Substitutions in a helical minibinder directed at RlpA

The surface covered by the binder consisted of short strand segments and the loops around them, with aromatic, glycine, proline and charged residues lying close together. It belongs to the endolytic peptidoglycan transglycosylase RlpA from Psychrobacter.

Target sequence: MKKLFMPFTLMLATMLTVPANAGMASWYGPGFHGKKTASGAIYNMYAMTAAHKSLPFGSKVKVTNLNNNKSVVVKINDRGPFKPGRIIDLSKKANQMISCNLCKVDVEVLRRGK

Starting binder, 85 residues: MSEFKRRLLEEAVEIFKRAKALGAPITSAVREIYQLFREYVSSLTEEDARELLRELREAMEAYAPVDGSFEFLRDLLLEAVREAR

Modelled complex:
């Protein structure tokens, strides 16, 4: 009888890898409240929104600060960041809720937009 | 211009080029360029900032006509530099 429990070893190796959606998060900075985003929506610094390079607008993602394990759910409505190593820019409110000051995060897609 | 300013300009131009390559609007690049320049406002005089903005505008215009997003960047950066002094 063949042993079919090699999945345990594979699962362990998978658990040793950093998730592909990990990277640095920042926030919009002052002065952009009320400006049009790439989706056409108006950036509201009090809304739970974010910018991502490629996720469809309207996507919902869970962003976890890997230093303190605080999480938020945000809607993607903008493009960027474009600097290498950065994967998401948060609204002011979302950034405050996870206490992120240029922090490493995990980004989990909960629902793709469109 | 000084080596510091030249490298800062080069990084800003690279942000713009990457945004263009991904089909993102100029406003998305402007946001990140402002974040970059804002990291160094304590090291910039108003004259330095105006030189960077002029050179950046010229570099961006090589790709497309510059719109009001650039004037917005200029106004934000100059305000930040003045507040830092």
């Amino acid at each position: 009888m063949k042993k079919l429990f090699m999945p345990f070893t594979l699962m362990l190796a998978t658990m040793l890898t950093v998730p592909a959606n990990a990277g640095m998060a920042s926030w919009y900075g002052p002065g952009f409240h009320g400006k049009k985003t790439a989706s056409g929506a108006i950036y509201n610094m009090y809304a739970m929104t974010a910018a991502h390079k490629s996720l469809p607008f309207g996507s919902k993602v869970k962003v976890t600060n890997l230093n303190n394990n605080k999480s938020v759910v945000v809607k993607i409505n903008d493009r960027g960041p474009f600097k290498p190593g950065r994967i998401i820019d948060l609204s002011k409110k979302a950034n405050q809720m996870i206490s992120c000051n240029l922090c490493k995060v995990d980004v989990e897609v909960l629902r793709r937009g469109k | 211009m000084s080596e510091f300013k030249r490298r800062l300009l080069e990084e800003a131009v690279e942000i713009f080029k990457r945004a263009k390559a991904l089909g993102a609007p100029i406003t998305s690049a402007v946001r990140e360029i402002y974040q970059l320049f804002r990291e160094y406002v304590s090291s910039l005089t108003e004259e330095d900032a105006r030189e960077l903005l002029r050179e950046l505008r010229e570099a961006m215009e090589a790709y497309a006509p510059v719109d009001g997003s650039f004037e917005f960047l200029r106004d934000l950066l100059l305000e930040a530099v003045r507040e830092a002094r």

All structures and effects described here came from computational prediction, and none was confirmed by experiment. Each variant was made from the incumbent, the best design up to that point, and compared with it. The first incumbent was the starting binder, which the prediction could not place reliably on the target.

Variant 1. E32K and F72L together weakened predicted binding. The first reversed a charge in binder helix 2, and the second replaced an aromatic ring in helix 4 with a smaller aliphatic side chain. Neither the parent nor the variant had a dependable position on RlpA, so no contact could account for the difference.

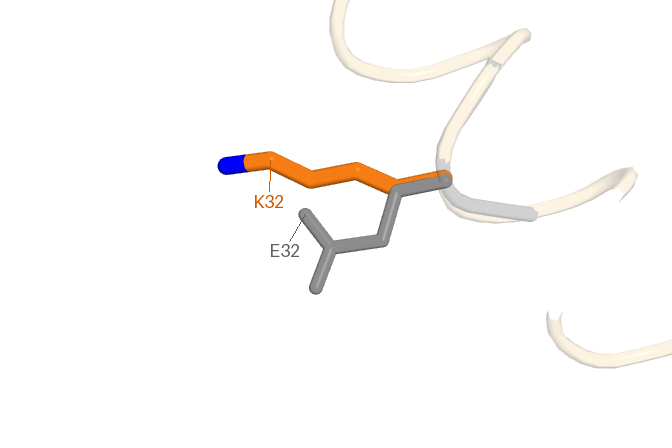
E32K, with the old binder laid onto the new pose and no target residue near enough to draw; in the close-ups, old side chains are gray, new ones orange and target residues blue. The close-ups each come from a single predicted structure, whose polar contacts are dashed; the text goes by what most predictions agree on, which may be fewer bonds.

Variant 2. With L22R and Q35H, predicted affinity was lower. A hydrophobic residue in binder helix 1 became charged, and a flexible amide in helix 2 became a ring with fewer ways to orient its hydrogen bonds. The binding mode remained uncertain, and the two effects could not be separated.

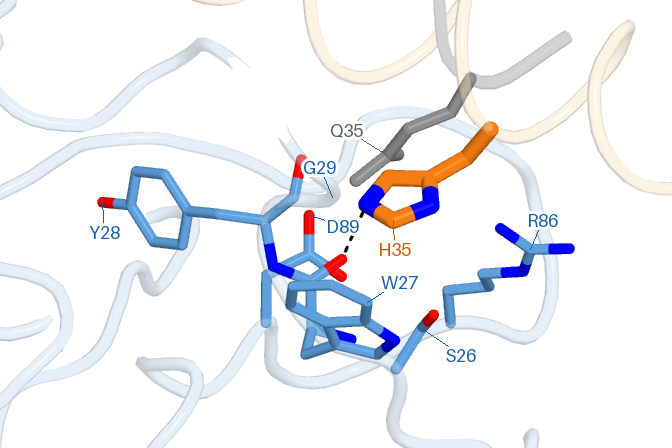
Q35H with target S26, W27, Y28, R86 and D89.

Variant 3. L36N alone gave weaker predicted binding. Asparagine is more polar than leucine and less favorable in a helix, so it may have unsettled binder helix 2. No trustworthy interface was available to support that inference.

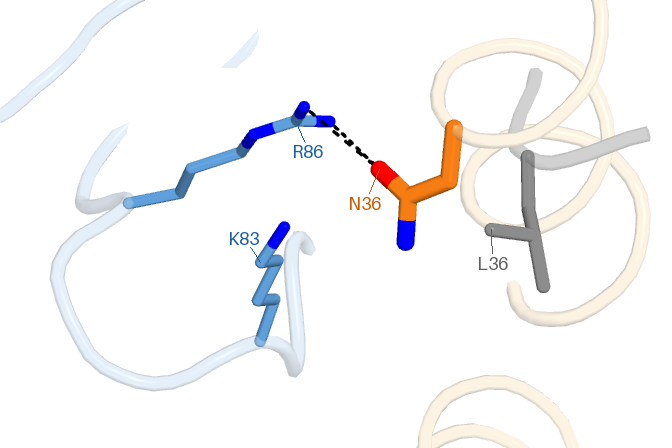
L36N with target K83 and R86.

Variant 4. The combination of A19D, R31N and F72L lowered predicted affinity. It added a carboxylate to binder helix 1, removed a long cation from helix 2 and took the ring from helix 4. The placement was still unresolved, and no single substitution could be blamed.

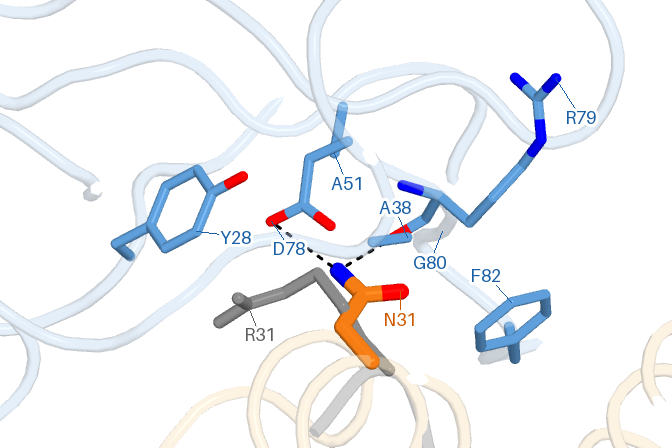
R31N with target Y28, D78, R79 and F82, the old binder laid onto the new pose.

Variant 5. For P25V with S28E, predicted binding was weaker. Valine removed the proline constraint from the binder loop leading into helix 2, while glutamate added length and negative charge near the start of that helix. The model again offered no reliable contacts to interpret.

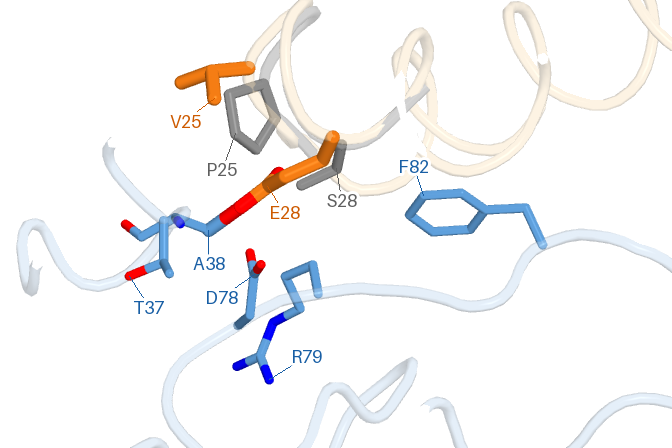
S28E and P25V with target T37, A38, D78, R79 and F82.

Variant 6. E11V, P25Y and S28T produced lower predicted affinity. Binder helix 1 lost an acid, the loop received a large aromatic residue, and position 28 kept its hydroxyl on a branched side chain. The added hydrophobic surface did not settle the binder on any one site.

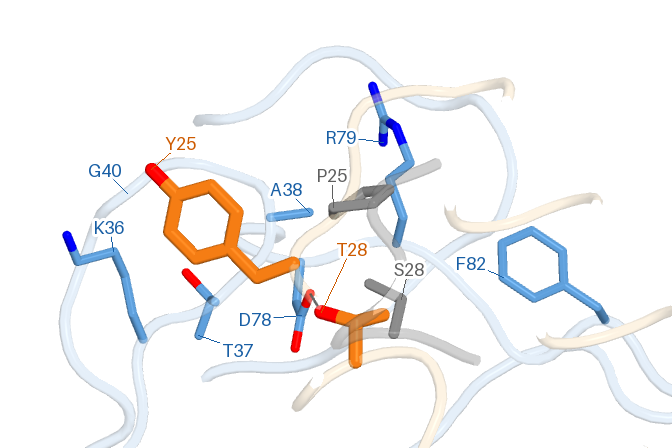
S28T and P25Y with target K36, T37, A38, D78, R79 and F82.

Variant 7. A19V, Q35K and F72V weakened predicted binding. Valines, which suit helices relatively poorly, entered binder helices 1 and 4, and helix 2 gained a positive charge. With the docking still ambiguous, the cause was unknown, and the starting binder remained the incumbent.

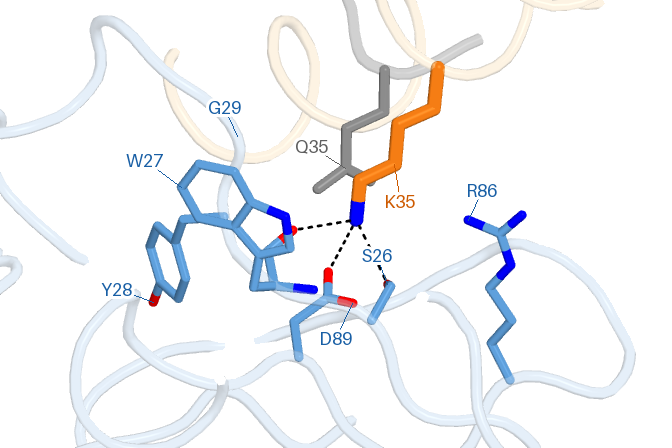
Q35K with target S26, W27, Y28, R86 and D89.

Variant 8. E32S made predicted binding much stronger. Whereas the parent had lacked a defined position, the binder now docked convincingly, with S32 in helix 2 lying against target F82 and hydrogen bonding to its backbone. A short side chain probably let the helix approach this loop closely, where glutamate would have had to fit a longer, charged group beside an aromatic ring. The lysine of variant 1 was also long and charged, although it had been accompanied by another change. E32S was carried forward.

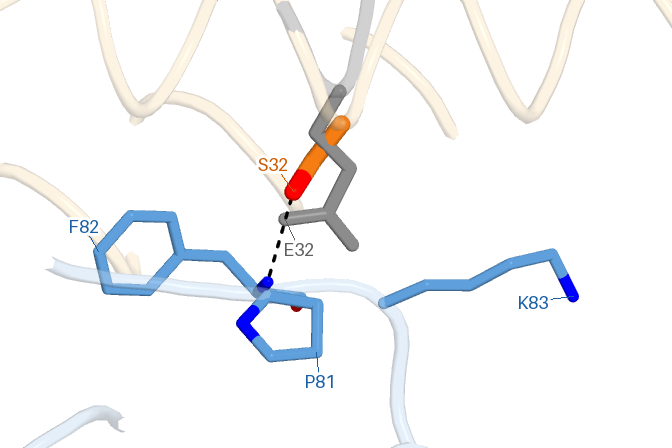
E32S with target P81, F82 and K83.

Variant 9. S28E with F72L gave much lower predicted affinity. In the incumbent, binder S28 rested against target F82, and binder F72 lay across target G31, F32 and K35. The variant no longer had a reliable placement. Glutamate may have crowded the approach to F82, or leucine may have covered the second patch less well than a flat ring; the pairing left both possibilities open.

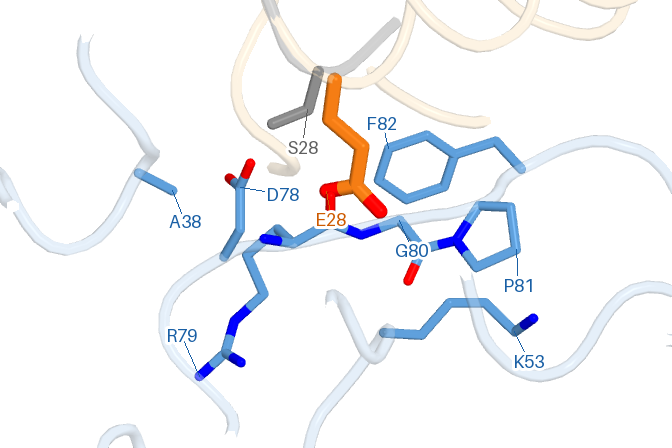
S28E with target K53, D78, R79 and F82, the variant laid onto the earlier design's pose.

Variant 10. With T27R alone, predicted binding was far weaker. Binder T27, at the start of helix 2, had made no persistent contact with the target, yet the well-defined complex disappeared when it was replaced. The contacts did not explain this loss, though the large arginine may have been hard to accommodate in this background.

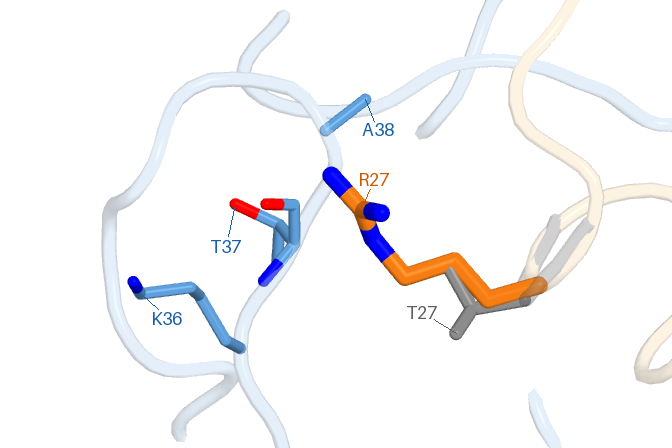
T27R with target K36, T37 and A38, the variant laid onto the earlier design's pose.

Variant 11. P25N and E39K sharply reduced predicted affinity. Binder P25 had touched target A38 from the loop, and binder E39 in helix 2 had formed a salt bridge with target R86. The variant could not be positioned with confidence. Lysine would put a positive charge opposite that arginine, and asparagine would loosen the loop, so either could have been responsible.

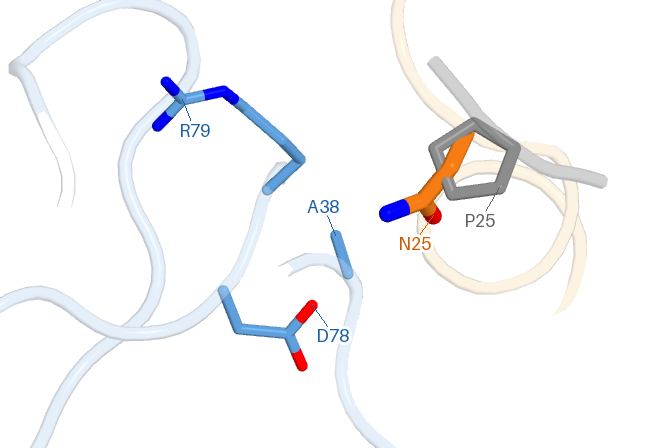
P25N with target A38, D78 and R79, the variant laid onto the earlier design's pose.

Variant 12. A19G, T27R and R38Y together strengthened predicted binding. In helix 1, binder G19 only grazed target F82, against which alanine had packed. Binder positions 27 and 38, previously without lasting contacts, both engaged: R27 hydrogen bonded to the backbone of target K36 and T37, and Y38 lay against target P30, a common pairing of aromatic and proline rings. Binder R31 also came to rest on target D89. Because T27R alone had been so damaging, its effect evidently depended on one or both companions, perhaps through a small shift in how the helices sat. All three were carried forward, with none individually credited.

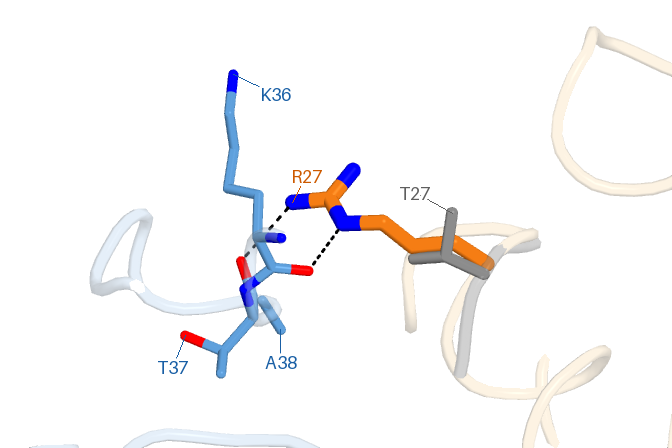
T27R with target K36, T37 and A38.

Variant 13. S32A with F72R left predicted affinity essentially unchanged. Binder A32 stayed against target F82 but could not make serine's backbone hydrogen bond. Binder R72 gave up the phenylalanine's contact with target F32 and kept that with target K35, now bringing like charges together. Elsewhere, binder A24 met target R79, and binder R27 lay along target K36, another pair of cations. Tolerance of alanine suggested that small size mattered more than the hydroxyl at binder position 32, although the new contacts may have offset a loss. The incumbent was retained.

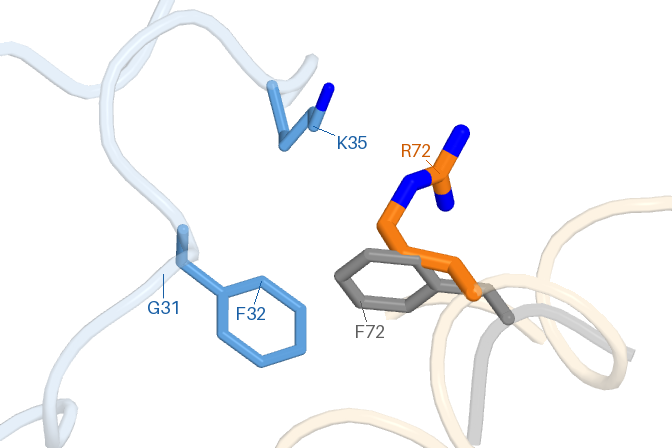
F72R with target G31, F32 and K35.

Variant 14. Predicted affinity with R18A and F72H was higher. Binder R18 in helix 1 had packed against target F82, which the alanine scarcely reached. Binder H72 preserved the ring contacts with target F32 and K35 and added a hydrogen bond to the backbone of target G31. Binder R27 settled against target K36 despite their shared charge. Histidine plausibly suited a patch offering both an aromatic ring and exposed backbone, while removing R18 may have eased repulsion from a largely basic surface. Their contributions were not isolated, and both entered the incumbent.

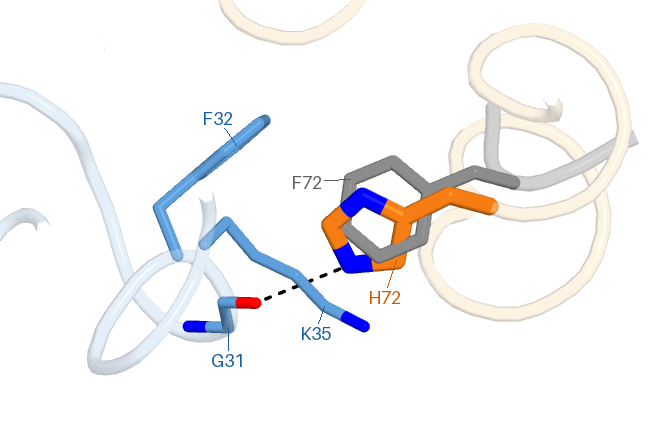
F72H with target G31, F32 and K35.

Variant 15. S2D, I26L and R85Q made no appreciable difference to predicted binding. These binder positions, two near the chain ends and one in helix 2, had no sustained target contact before or after. Binder A18 gained packing on target F82 and binder S28 a hydrogen bond to target D78, while binder R31 and Y38 lost their packing on target D89 and P30, respectively. The gains and losses may have balanced, and the substitutions were not kept.

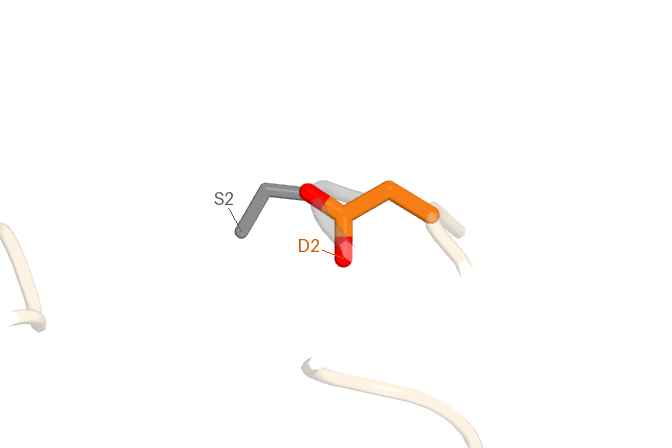
S2D, with no target residue near enough to draw.

Variant 16. With L36N and P65K, predicted affinity stayed about level. Binder L36 had only brushed target K83, whereas N36 packed against it and formed a hydrogen bond. Binder loop position 65 remained out of steady contact. Target K83 exchanged its salt bridge with binder E11 for one with binder E39, binder S28 hydrogen bonded to target D78, and binder Y38 left target P30. The polar contacts thus appeared to be rearranged without net benefit, and the incumbent stood.

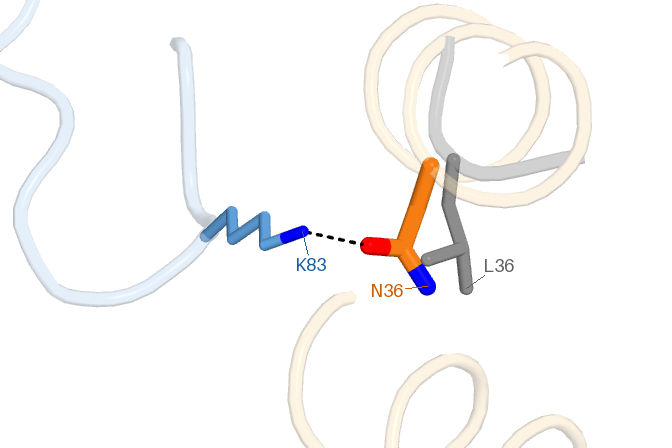
L36N with target K83.

Variant 17. Pairing I26L with L36N weakened predicted binding. Binder L26 still made no regular target contact, and N36 again replaced leucine's marginal contact with packing and a hydrogen bond to target K83. That lysine again switched from binder E11 to E39, and binder S28 bonded to target D78. These contacts closely resembled those of variant 16 and did not explain the decline. Each substitution had been tolerated in other company, so together they may have disturbed helix 2. Neither was adopted.

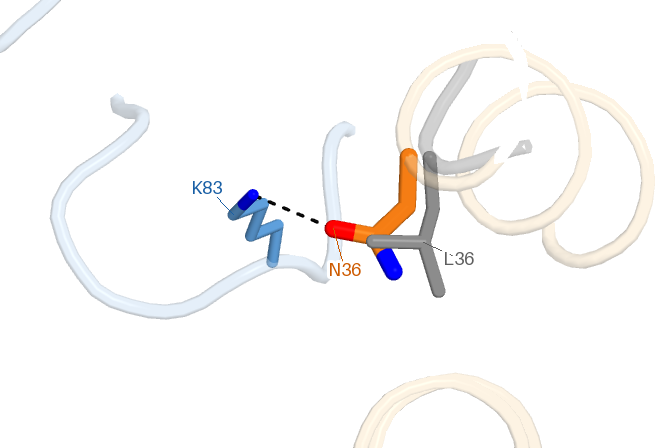
L36N with target K83.

The best design overall was variant 14, which carried R18A, A19G, T27R, E32S, R38Y and F72H. It had a confidently modelled interface and far stronger predicted binding than the starting binder.

Final binder: MSEFKRRLLEEAVEIFKAGKALGAPIRSAVRSIYQLFYEYVSSLTEEDARELLRELREAMEAYAPVDGSFEHLRDLLLEAVREAR

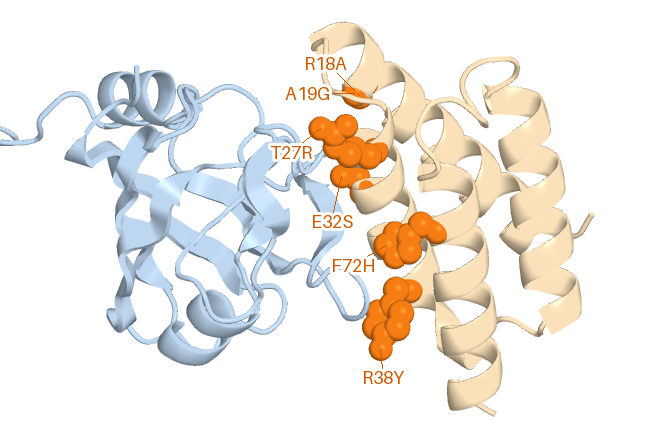
The final complex, with the target in pale blue, the binder in pale orange and side chains that differ from the start as orange spheres.

The predictions favored a binder that laid helix 2 closely across the site and surrounded target F82 with nonpolar or small side chains: binder I15, L22, A24, S28 and S32. The clearest preference was for a small residue at binder position 32, where serine produced a large gain and alanine was later tolerated alongside F72R.

Complementary polar groups bordered this center. Binder R31 formed salt bridges with target D78 and D89, and binder Q35 hydrogen bonded to target D89 and the backbone of target W27. Acidic binder E11 and E39 paired with target K83 and R86, respectively. Target P30, G31 and F32 were covered by binder Y34, Y38, H72 and L76, which suggested a preference for rings and hydrophobic side chains there, with histidine also able to bond to the backbone. These roles were inferred from the model and were not tested singly.

The predictions argued against long, charged residues at binder position 32. They also disfavored glutamate at 28, lysine at 39, replacement of P25 and small aliphatic residues at 72, although these were only tried in combinations. Arginine at binder position 27 was favored only with A19G and R38Y present, and asparagine at 36 never improved predicted affinity, even when it added a hydrogen bond.